# Side-chain swaps in a minibinder against a Knr4/Smi1-like protein

The target is a Knr4/Smi1-like domain-containing protein from Bacilli.

Target sequence: MSTEKYNQAKKIIVENDDLVDDFGGASEEIIKKAQLVLGIQFSEDYKLFLSCFGALTFGSIEIYGVFREDFENSGVPDAVWATLNERKLVNMPKHLVIIYNSGMGEMYCMNYKDLNSNNEPKITSYFPGFSEDAQKNEVLYDSFGEFLLDMVNEEIN

Starting binder sequence: SRRRQQFYGALAELKRVMYERLAVLDESNFGEFGPEARAARREILKMFYSGATLEEMLAYARSFEN

In silico complex, binder last:
Amino acid sequence: MSTEKYNQAKKIIVENDDLVDDFGGASEEIIKKAQLVLGIQFSEDYKLFLSCFGALTFGSIEIYGVFREDFENSGVPDAVWATLNERKLVNMPKHLVIIYNSGMGEMYCMNYKDLNSNNEPKITSYFPGFSEDAQKNEVLYDSFGEFLLDMVNEEIN
Amino acid sequence: SRRRQQFYGALAELKRVMYERLAVLDESNFGEFGPEARAARREILKMFYSGATLEEMLAYARSFEN
Repeated sequence: MSTEKYNQAKKIIVENDDLVDDFGGASEEIIKKAQLVLGIQFSEDYKLFLSCFGALTFGSIEIYGVFREDFENSGVPDAVWATLNERKLVNMPKHLVIIYNSGMGEMYCMNYKDLNSNNEPKITSYFPGFSEDAQKNEVLYDSFGEFLLDMVNEEIN
Repeated sequence: SRRRQQFYGALAELKRVMYERLAVLDESNFGEFGPEARAARREILKMFYSGATLEEMLAYARSFEN
């Protein structure tokens, strides 16, 4: 279901290669290291994304991923670096992993405290620098695959 | 590309304008900011792919000023 949404999104990405810039697929070794550093297990759809693209720019959107081991000396669009950076700077909760920066102050995060029926993190809203009481923890998508599909569809429609 | 930079420029202006509005709101109104920002971003993206000029996208972003 979430991998089916990912597969639909991947088809759109491949069909629109002129919009694509990626970092090259991440190895299983780097993905395992990212999971250990973050203290979570990635969903199958996100692992497929990492294995295929690492990280992805598609038109106007930039989807954060994993593409190198040195997370501390990395930057955008490294999901591990971005997540650790926000944990340090604004005390972002450790159950959140950043996958997208909207450019409007809102981060989209895999939320490991709000899982779907397939035991996968939902995608929730987070605004760095605002109090925890102000965060609505809005659920934006049921899975990474749903998020990716909606984002790439919005870009070409 | 140069066209994509125009989109990012319009988004930066939208963020600036909408954050100025947020600065005058208390926390009780923060919950509506996310949906409004997402809707506005989507509109600029639609304008971008429909051929809107940078000036048209900036005008839309600035329409959120007080």

All structures and outcomes here are computed predictions, and none has been checked by experiment.

## Helix 2 along the acidic and aromatic patches

Design 1, p.Arg38Leu + p.Leu45Phe, is less likely to bind than the start, by the model. In binder helix 2, Arg38 forms salt bridges with target Glu106 and Glu138 and rests against Leu140, while binder Leu45 only grazes the target. The variant cannot be placed reliably. Leucine's inability to pair with the glutamates is a plausible cause, though the bulkier Phe45 may contribute. The start remains the current lead.

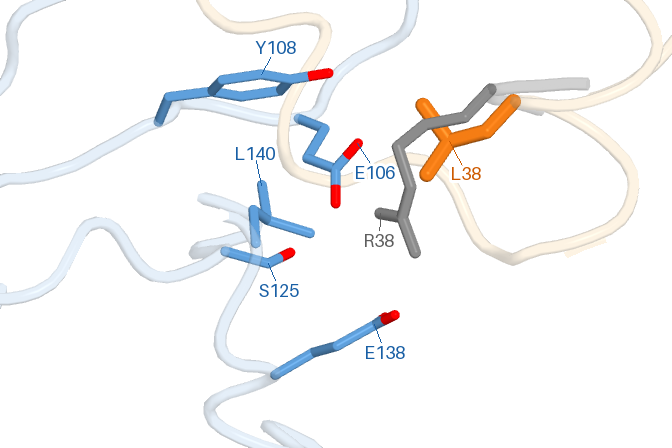
The p.Arg38Leu swap on the earlier pose near target Glu106, Glu138 and Leu140, with the old side chain gray, the new one orange and target residues blue. These views use one predicted model apiece and draw its polar contacts as dashes; a bond that most other predictions lack is treated as absent in the text.

Design 2 carries p.Phe30Leu + p.Tyr49His, and the modelled interface improves. Binder Leu30 covers the same nonpolar target patch as phenylalanine: Phe127, Phe130 and Ala134. Binder His49 stays against target Glu155, but hydrogen-bonds to its backbone where tyrosine reached its side chain. These similar contacts do not reveal which swap helps. Both are carried into the new lead.

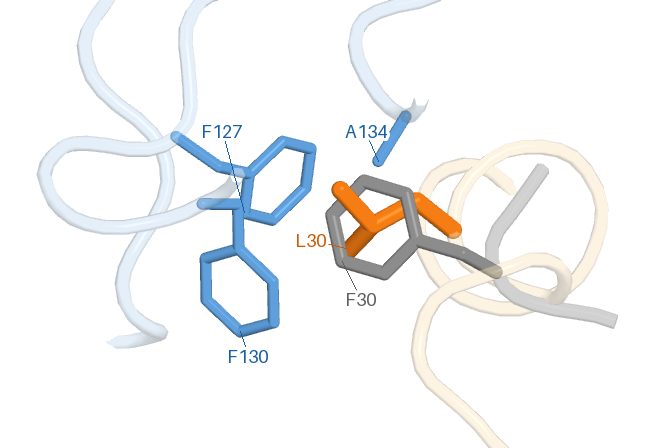
The p.Phe30Leu swap beside target Phe127, Phe130 and Ala134.

## The beginning of helix 1 and the target's loops

Design 3, p.Arg4Gln + p.Phe7Gln, is strongly disfavored by the calculation. In the current lead, Arg4 hydrogen-bonds to the backbone of target Gly59, and both Arg4 and Phe7 lie against target Ser60. No dependable binding arrangement emerges for the variant. Removing a long charged side chain and an aromatic ring together may loosen this end of helix 1.

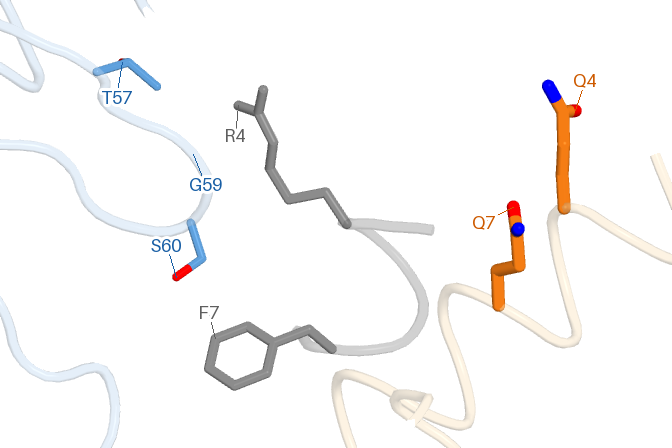
The p.Arg4Gln + p.Phe7Gln swaps on the earlier pose, near target Thr57, Gly59 and Ser60.

With p.Tyr8Thr + p.Glu27Tyr, design 4 leaves the modelled interface about as good as before. The shorter Thr8 loses tyrosine's hydrogen bond to the target Ser60 backbone, and binder Arg4 loses its bond to target Gly59. In helix 2, Tyr27 keeps glutamate's contact with target Phe130 and adds Ala134. The extra packing may offset the lost bonds. Neither swap is kept.

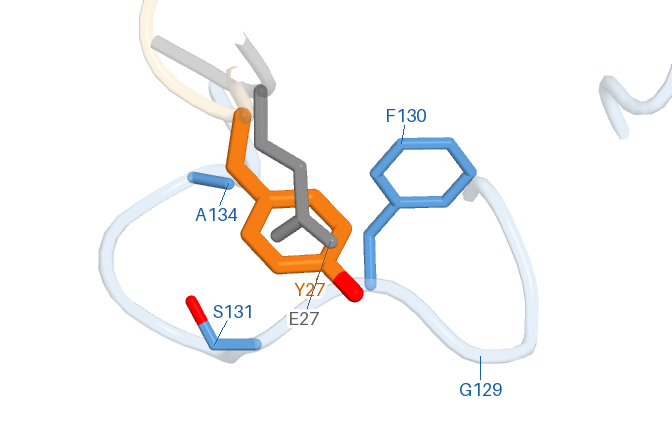
The p.Glu27Tyr swap beside target Phe130, Ser131 and Ala134.

In design 5, p.Arg4Asn + p.Arg38Gln, the modelled interface deteriorates sharply. The swaps remove the arginine that holds target Gly59 and Ser60 and the one that bridges target Glu106 and Glu138, leaving the binder's placement uncertain. Amides can donate hydrogen bonds but lack arginine's reach and charge, which could matter at either site.

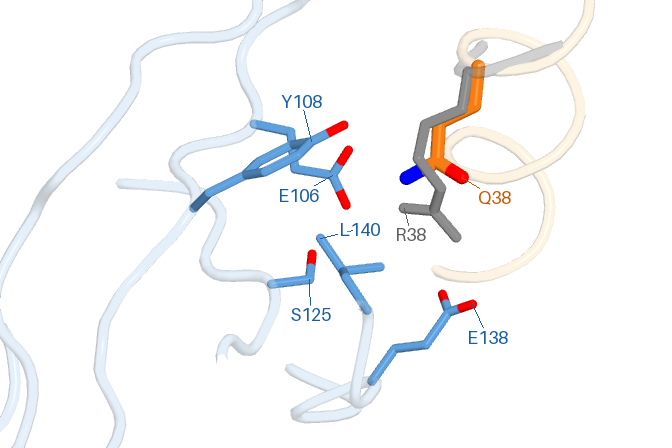
The p.Arg38Gln swap on the earlier pose, near target Glu106, Glu138 and Leu140.

## The faces opposite target Met104 and Glu154

Design 6, p.Tyr19Lys + p.Arg42Leu, is far less likely to bind, by the model. In the current lead, Tyr19 of helix 1 lies against target Gly105 and Phe130, and Arg42 of helix 2 forms a salt bridge with target Glu154. The variant's contacts cannot be assigned. It gives up both a flat packing surface and a charge pair, and either loss could be responsible.

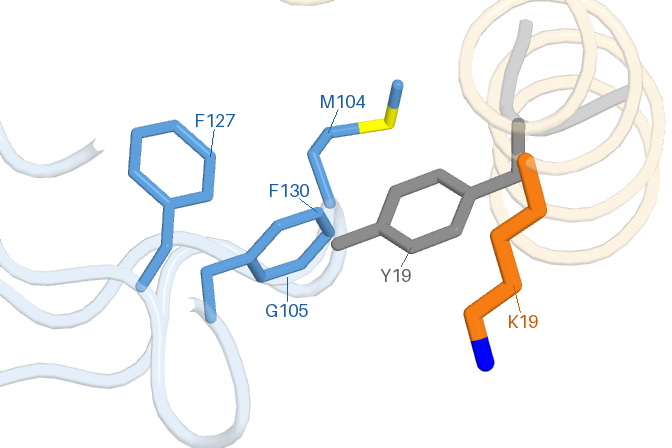
The p.Tyr19Lys swap on the earlier pose, near target Met104, Gly105 and Phe130.

Design 7 combines p.Arg41His + p.Arg42Tyr and is heavily disfavored by the calculation. Binder Arg41 hydrogen-bonds to target Tyr100 and the Ser102 backbone while touching Met104, and its neighbor Arg42 pairs with target Glu154. No convincing complex is predicted with rings at these positions. Rigid, largely uncharged side chains probably cannot reproduce the arginines' polar contacts.

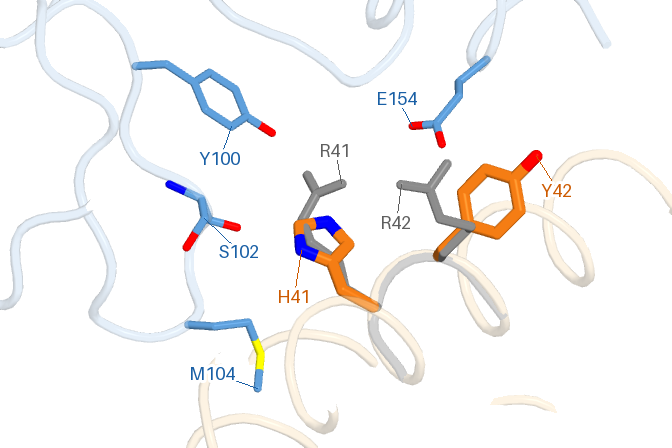
The p.Arg41His + p.Arg42Tyr swaps on the earlier pose, near target Tyr100, Ser102, Met104 and Glu154.

Under p.Arg42Asp + p.Leu45Pro, in design 8, the modelled interface deteriorates greatly. Both original side chains lean on target Glu154, and the variant has no trustworthy placement. Two explanations are reasonable: aspartate brings a negative charge toward an acidic partner, and proline, which has no backbone amide hydrogen, may disrupt helix 2.

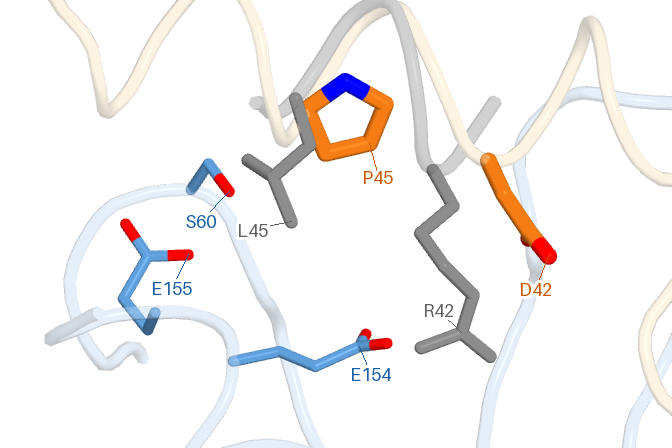
The p.Arg42Asp + p.Leu45Pro swaps on the earlier pose, near target Ser60, Glu154 and Glu155.

Design 9, p.Met18Ser + p.His49Phe, is much less likely to bind, by the model. Binder Met18 only brushes target Met104, while binder His49 hydrogen-bonds to the target Glu155 backbone, something a phenylalanine side chain cannot do. Small, polar serine might also weaken the binder's own packing. Without a reliable structure for the variant, the cause stays open.

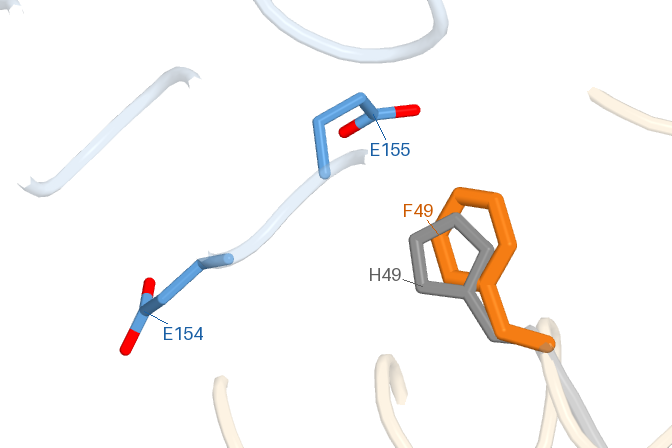
The p.His49Phe swap on the earlier pose, near target Glu154 and Glu155.

## Around target Glu106 and Phe130

Design 10 pairs p.Phe7Gln + p.Arg38Tyr, and the calculation strongly disfavors it. The binder loses the ring lying on target Ser60 and the charge that meets target Glu106 and Glu138, and its position becomes uncertain. Leucine, glutamine and tyrosine at binder position 38 all accompany poorer predictions. That suggests a need for positive charge, although each comes with a second swap.

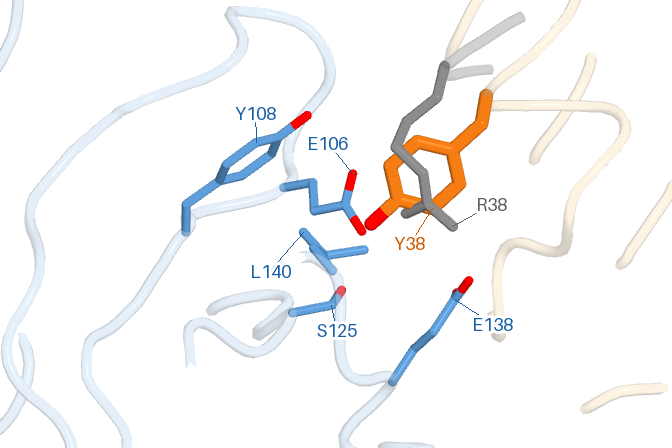
The p.Arg38Tyr swap on the earlier pose, near target Glu106, Tyr108 and Glu138.

In design 11, p.Tyr19Ala + p.Leu30Pro, the modelled interface deteriorates severely. Binder Tyr19 and Leu30 both touch target Phe130, with the former also reaching target Gly105 and the latter Phe127 and Ala134. The variant yields no credible complex. Shrinking both side chains probably uncovers this nonpolar patch, and proline may also distort the binder's backbone.

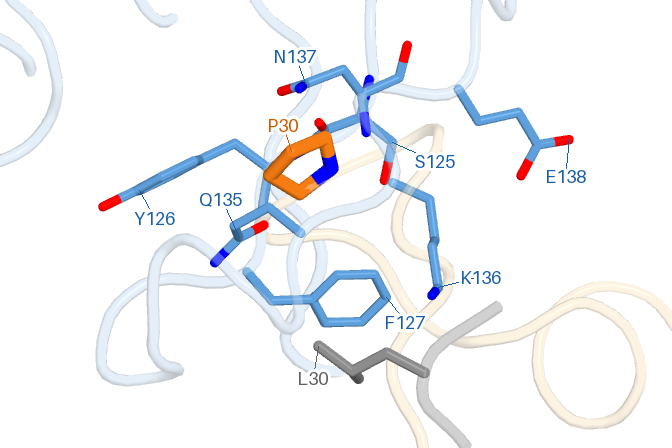
The p.Leu30Pro swap on the earlier pose, near target Phe127, Gln135 and Lys136.

In design 12, p.Leu22Arg + p.Gly31Pro, the modelled interface improves greatly. In helix 1, Arg22 retains leucine's contact with target Phe130 and adds hydrogen bonds to the backbones of target Gly105 and Pro128. Arginine suits such a site because its stem can pack while its tip donates to exposed carbonyls. Binder Pro31 rests against target Lys136, which glycine hardly reaches, and may stiffen the early part of helix 2.

Distant contacts shift too. Binder Arg4 trades its bond to target Gly59 for a salt bridge and a backbone hydrogen bond with target Glu155, plus contact with target Leu19. Binder Tyr8 loses its bond to target Ser60, and binder Tyr19 leaves target Phe130. The gain cannot be assigned to one swap, and both pass into the new lead.

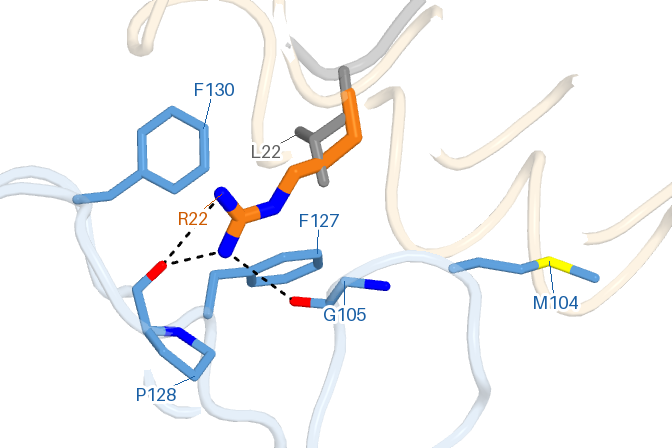
The p.Leu22Arg swap, with the old binder laid onto the new pose, near target Gly105, Pro128 and Phe130.

Design 13, p.Gly34Asp + p.Arg42Met, is far less likely to bind than the current lead, by the model. In that lead, Arg42 bridges target Asp150 and Glu154 and hydrogen-bonds to Tyr141, a network methionine cannot sustain. Binder Gly34 sits just within reach of target Glu106 and Phe127, where aspartate could bring crowding or repulsion. Both explanations are inferences, since the variant has no dependable placement.

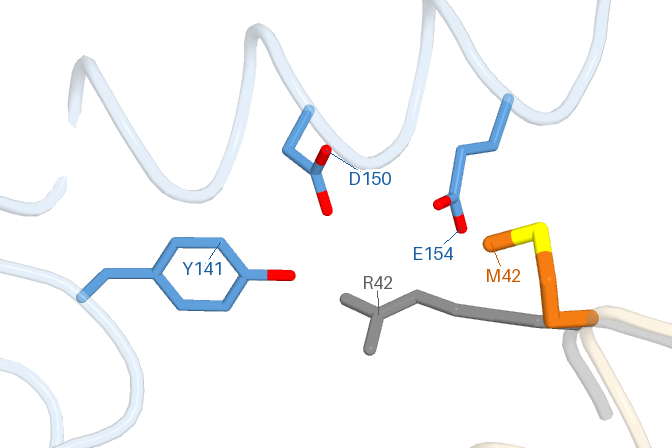
The p.Arg42Met swap on the earlier pose, near target Tyr141, Asp150 and Glu154.

## Helix 1 and the loop from target Ser102 to Gly105

Design 14, p.Phe7Leu + p.Arg22Leu, is neither favored nor disfavored by the calculation. Binder Leu7 leaves target Ser60 and only skims Glu155. Binder Leu22 gives up arginine's backbone bonds but lies against target Phe127 and Phe130, while binder Arg4, Leu25 and Arg41 shed some contact. Arg22's bonds therefore look dispensable, hinting that Pro31 matters in design 12, though the swap at position 7 clouds the comparison. The current lead stands.

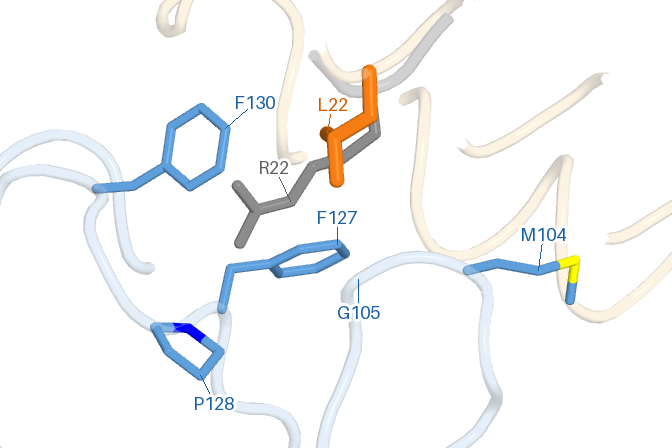
The p.Arg22Leu swap beside target Gly105, Phe127, Pro128 and Phe130.

With p.Lys15Arg + p.Ala37Met, design 15 is about as likely to bind as the current lead, by the model. Binder Arg15 keeps lysine's contacts with target Gly103 and Met104 and adds a bond to the Ser102 backbone. Binder Met37 extends beyond target Met104 to Glu106 and Phe127. Losses elsewhere may cancel these gains: binder Leu25 and Phe33 leave the target's aromatic patch, and Arg42 loses its bond to target Tyr141. Neither swap is retained.

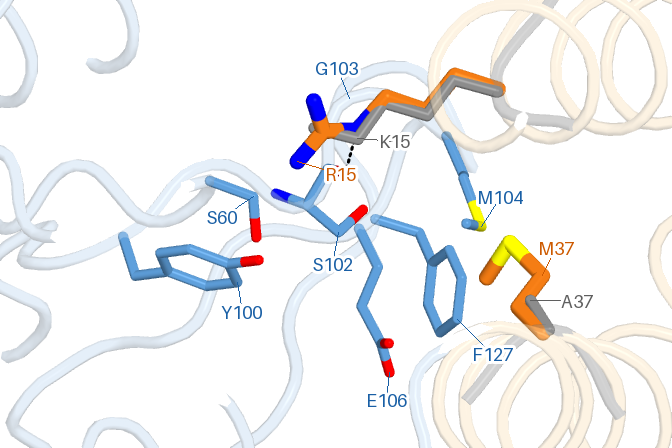
The p.Lys15Arg + p.Ala37Met swaps beside target Ser102, Met104, Glu106 and Phe127.

Design 16, p.Arg22Pro + p.Pro35Arg, is strongly disfavored by the calculation. Binder Pro22 makes no lasting target contact, abandoning Gly105, Pro128 and Phe130. Binder Arg35 gains a salt bridge with target Glu138, which proline scarcely touches, and binder Arg4 shifts back toward target Gly59. Since leucine is tolerated at position 22 without arginine's hydrogen bonds, lost packing or a distorted helix 1 is the likelier cause, though removing Pro35 may also hurt.

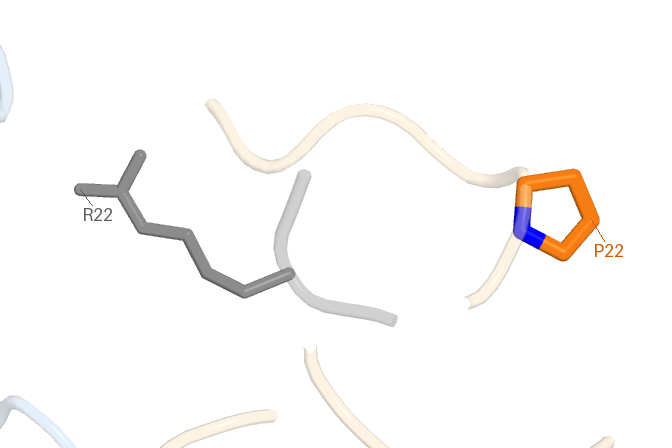
The p.Arg22Pro swap, with the old binder laid onto the new pose and no target residue close enough to draw.

Design 17 carries p.Leu14Val + p.Tyr19Gln, and the modelled interface holds roughly level. The smaller Val14 still touches target Met104. Binder Gln19 also stays on Met104, exchanging tyrosine's contact with target Gly105 for packing and a backbone hydrogen bond at Gly103. A ring at position 19 thus appears unnecessary in this setting. The current lead is unchanged.

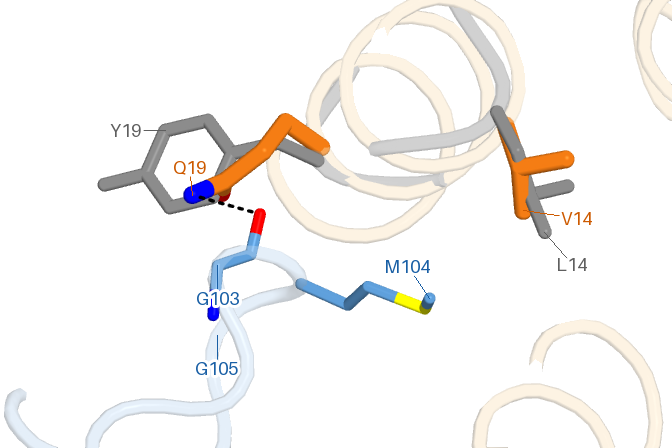
The p.Leu14Val + p.Tyr19Gln swaps beside target Gly103, Met104 and Gly105.

## The whole interface

The best design overall is design 12, which differs from the start by p.Leu22Arg + p.Phe30Leu + p.Gly31Pro + p.Tyr49His. Its interface is predicted with confidence, and it is far more likely to bind than the start, by the model.

Final binder sequence: SRRRQQFYGALAELKRVMYERRAVLDESNLPEFGPEARAARREILKMFHSGATLEEMLAYARSFEN

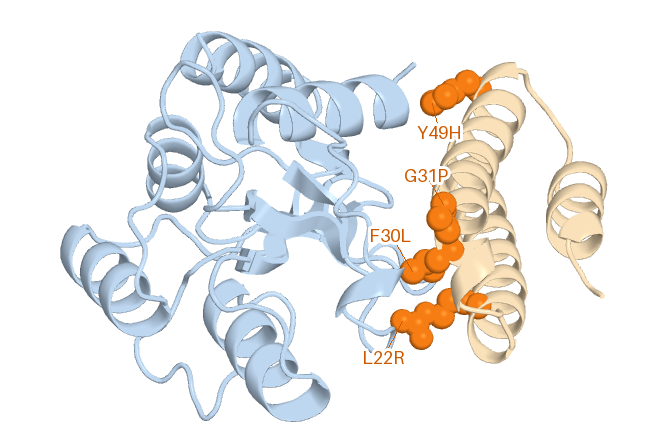
The final complex, with the target pale blue, the binder pale orange and side chains that differ from the start as orange spheres.

The predictions favor a binder that meets this target's acidic residues with long, positive side chains: Arg38 for target Glu106 and Glu138, Arg41 for Glu154, Arg42 for Asp150 and Glu154, and Arg4 for Glu155. Every design replacing one of these arginines is disfavored, although none isolates a single swap.

They also favor nonpolar cover for target Phe127, Phe130 and Ala134, supplied by binder Leu30 with Leu25 and Phe33, and packing around target Met104 from binder positions 14, 15, 18, 19 and 37. The preferred combination includes proline at 31, against target Lys136, and histidine at 49, hydrogen-bonding to the target backbone at Glu154 and Glu155.

In the pairs tested, the model tolerates leucine at binder positions 7 and 22, valine at 14 and glutamine at 19, and added contacts bring no clear benefit when others are lost. It argues against neutralizing or reversing the interface's positive charges, shrinking the side chains over the aromatic patch, and placing proline at binder positions 22, 30 or 45.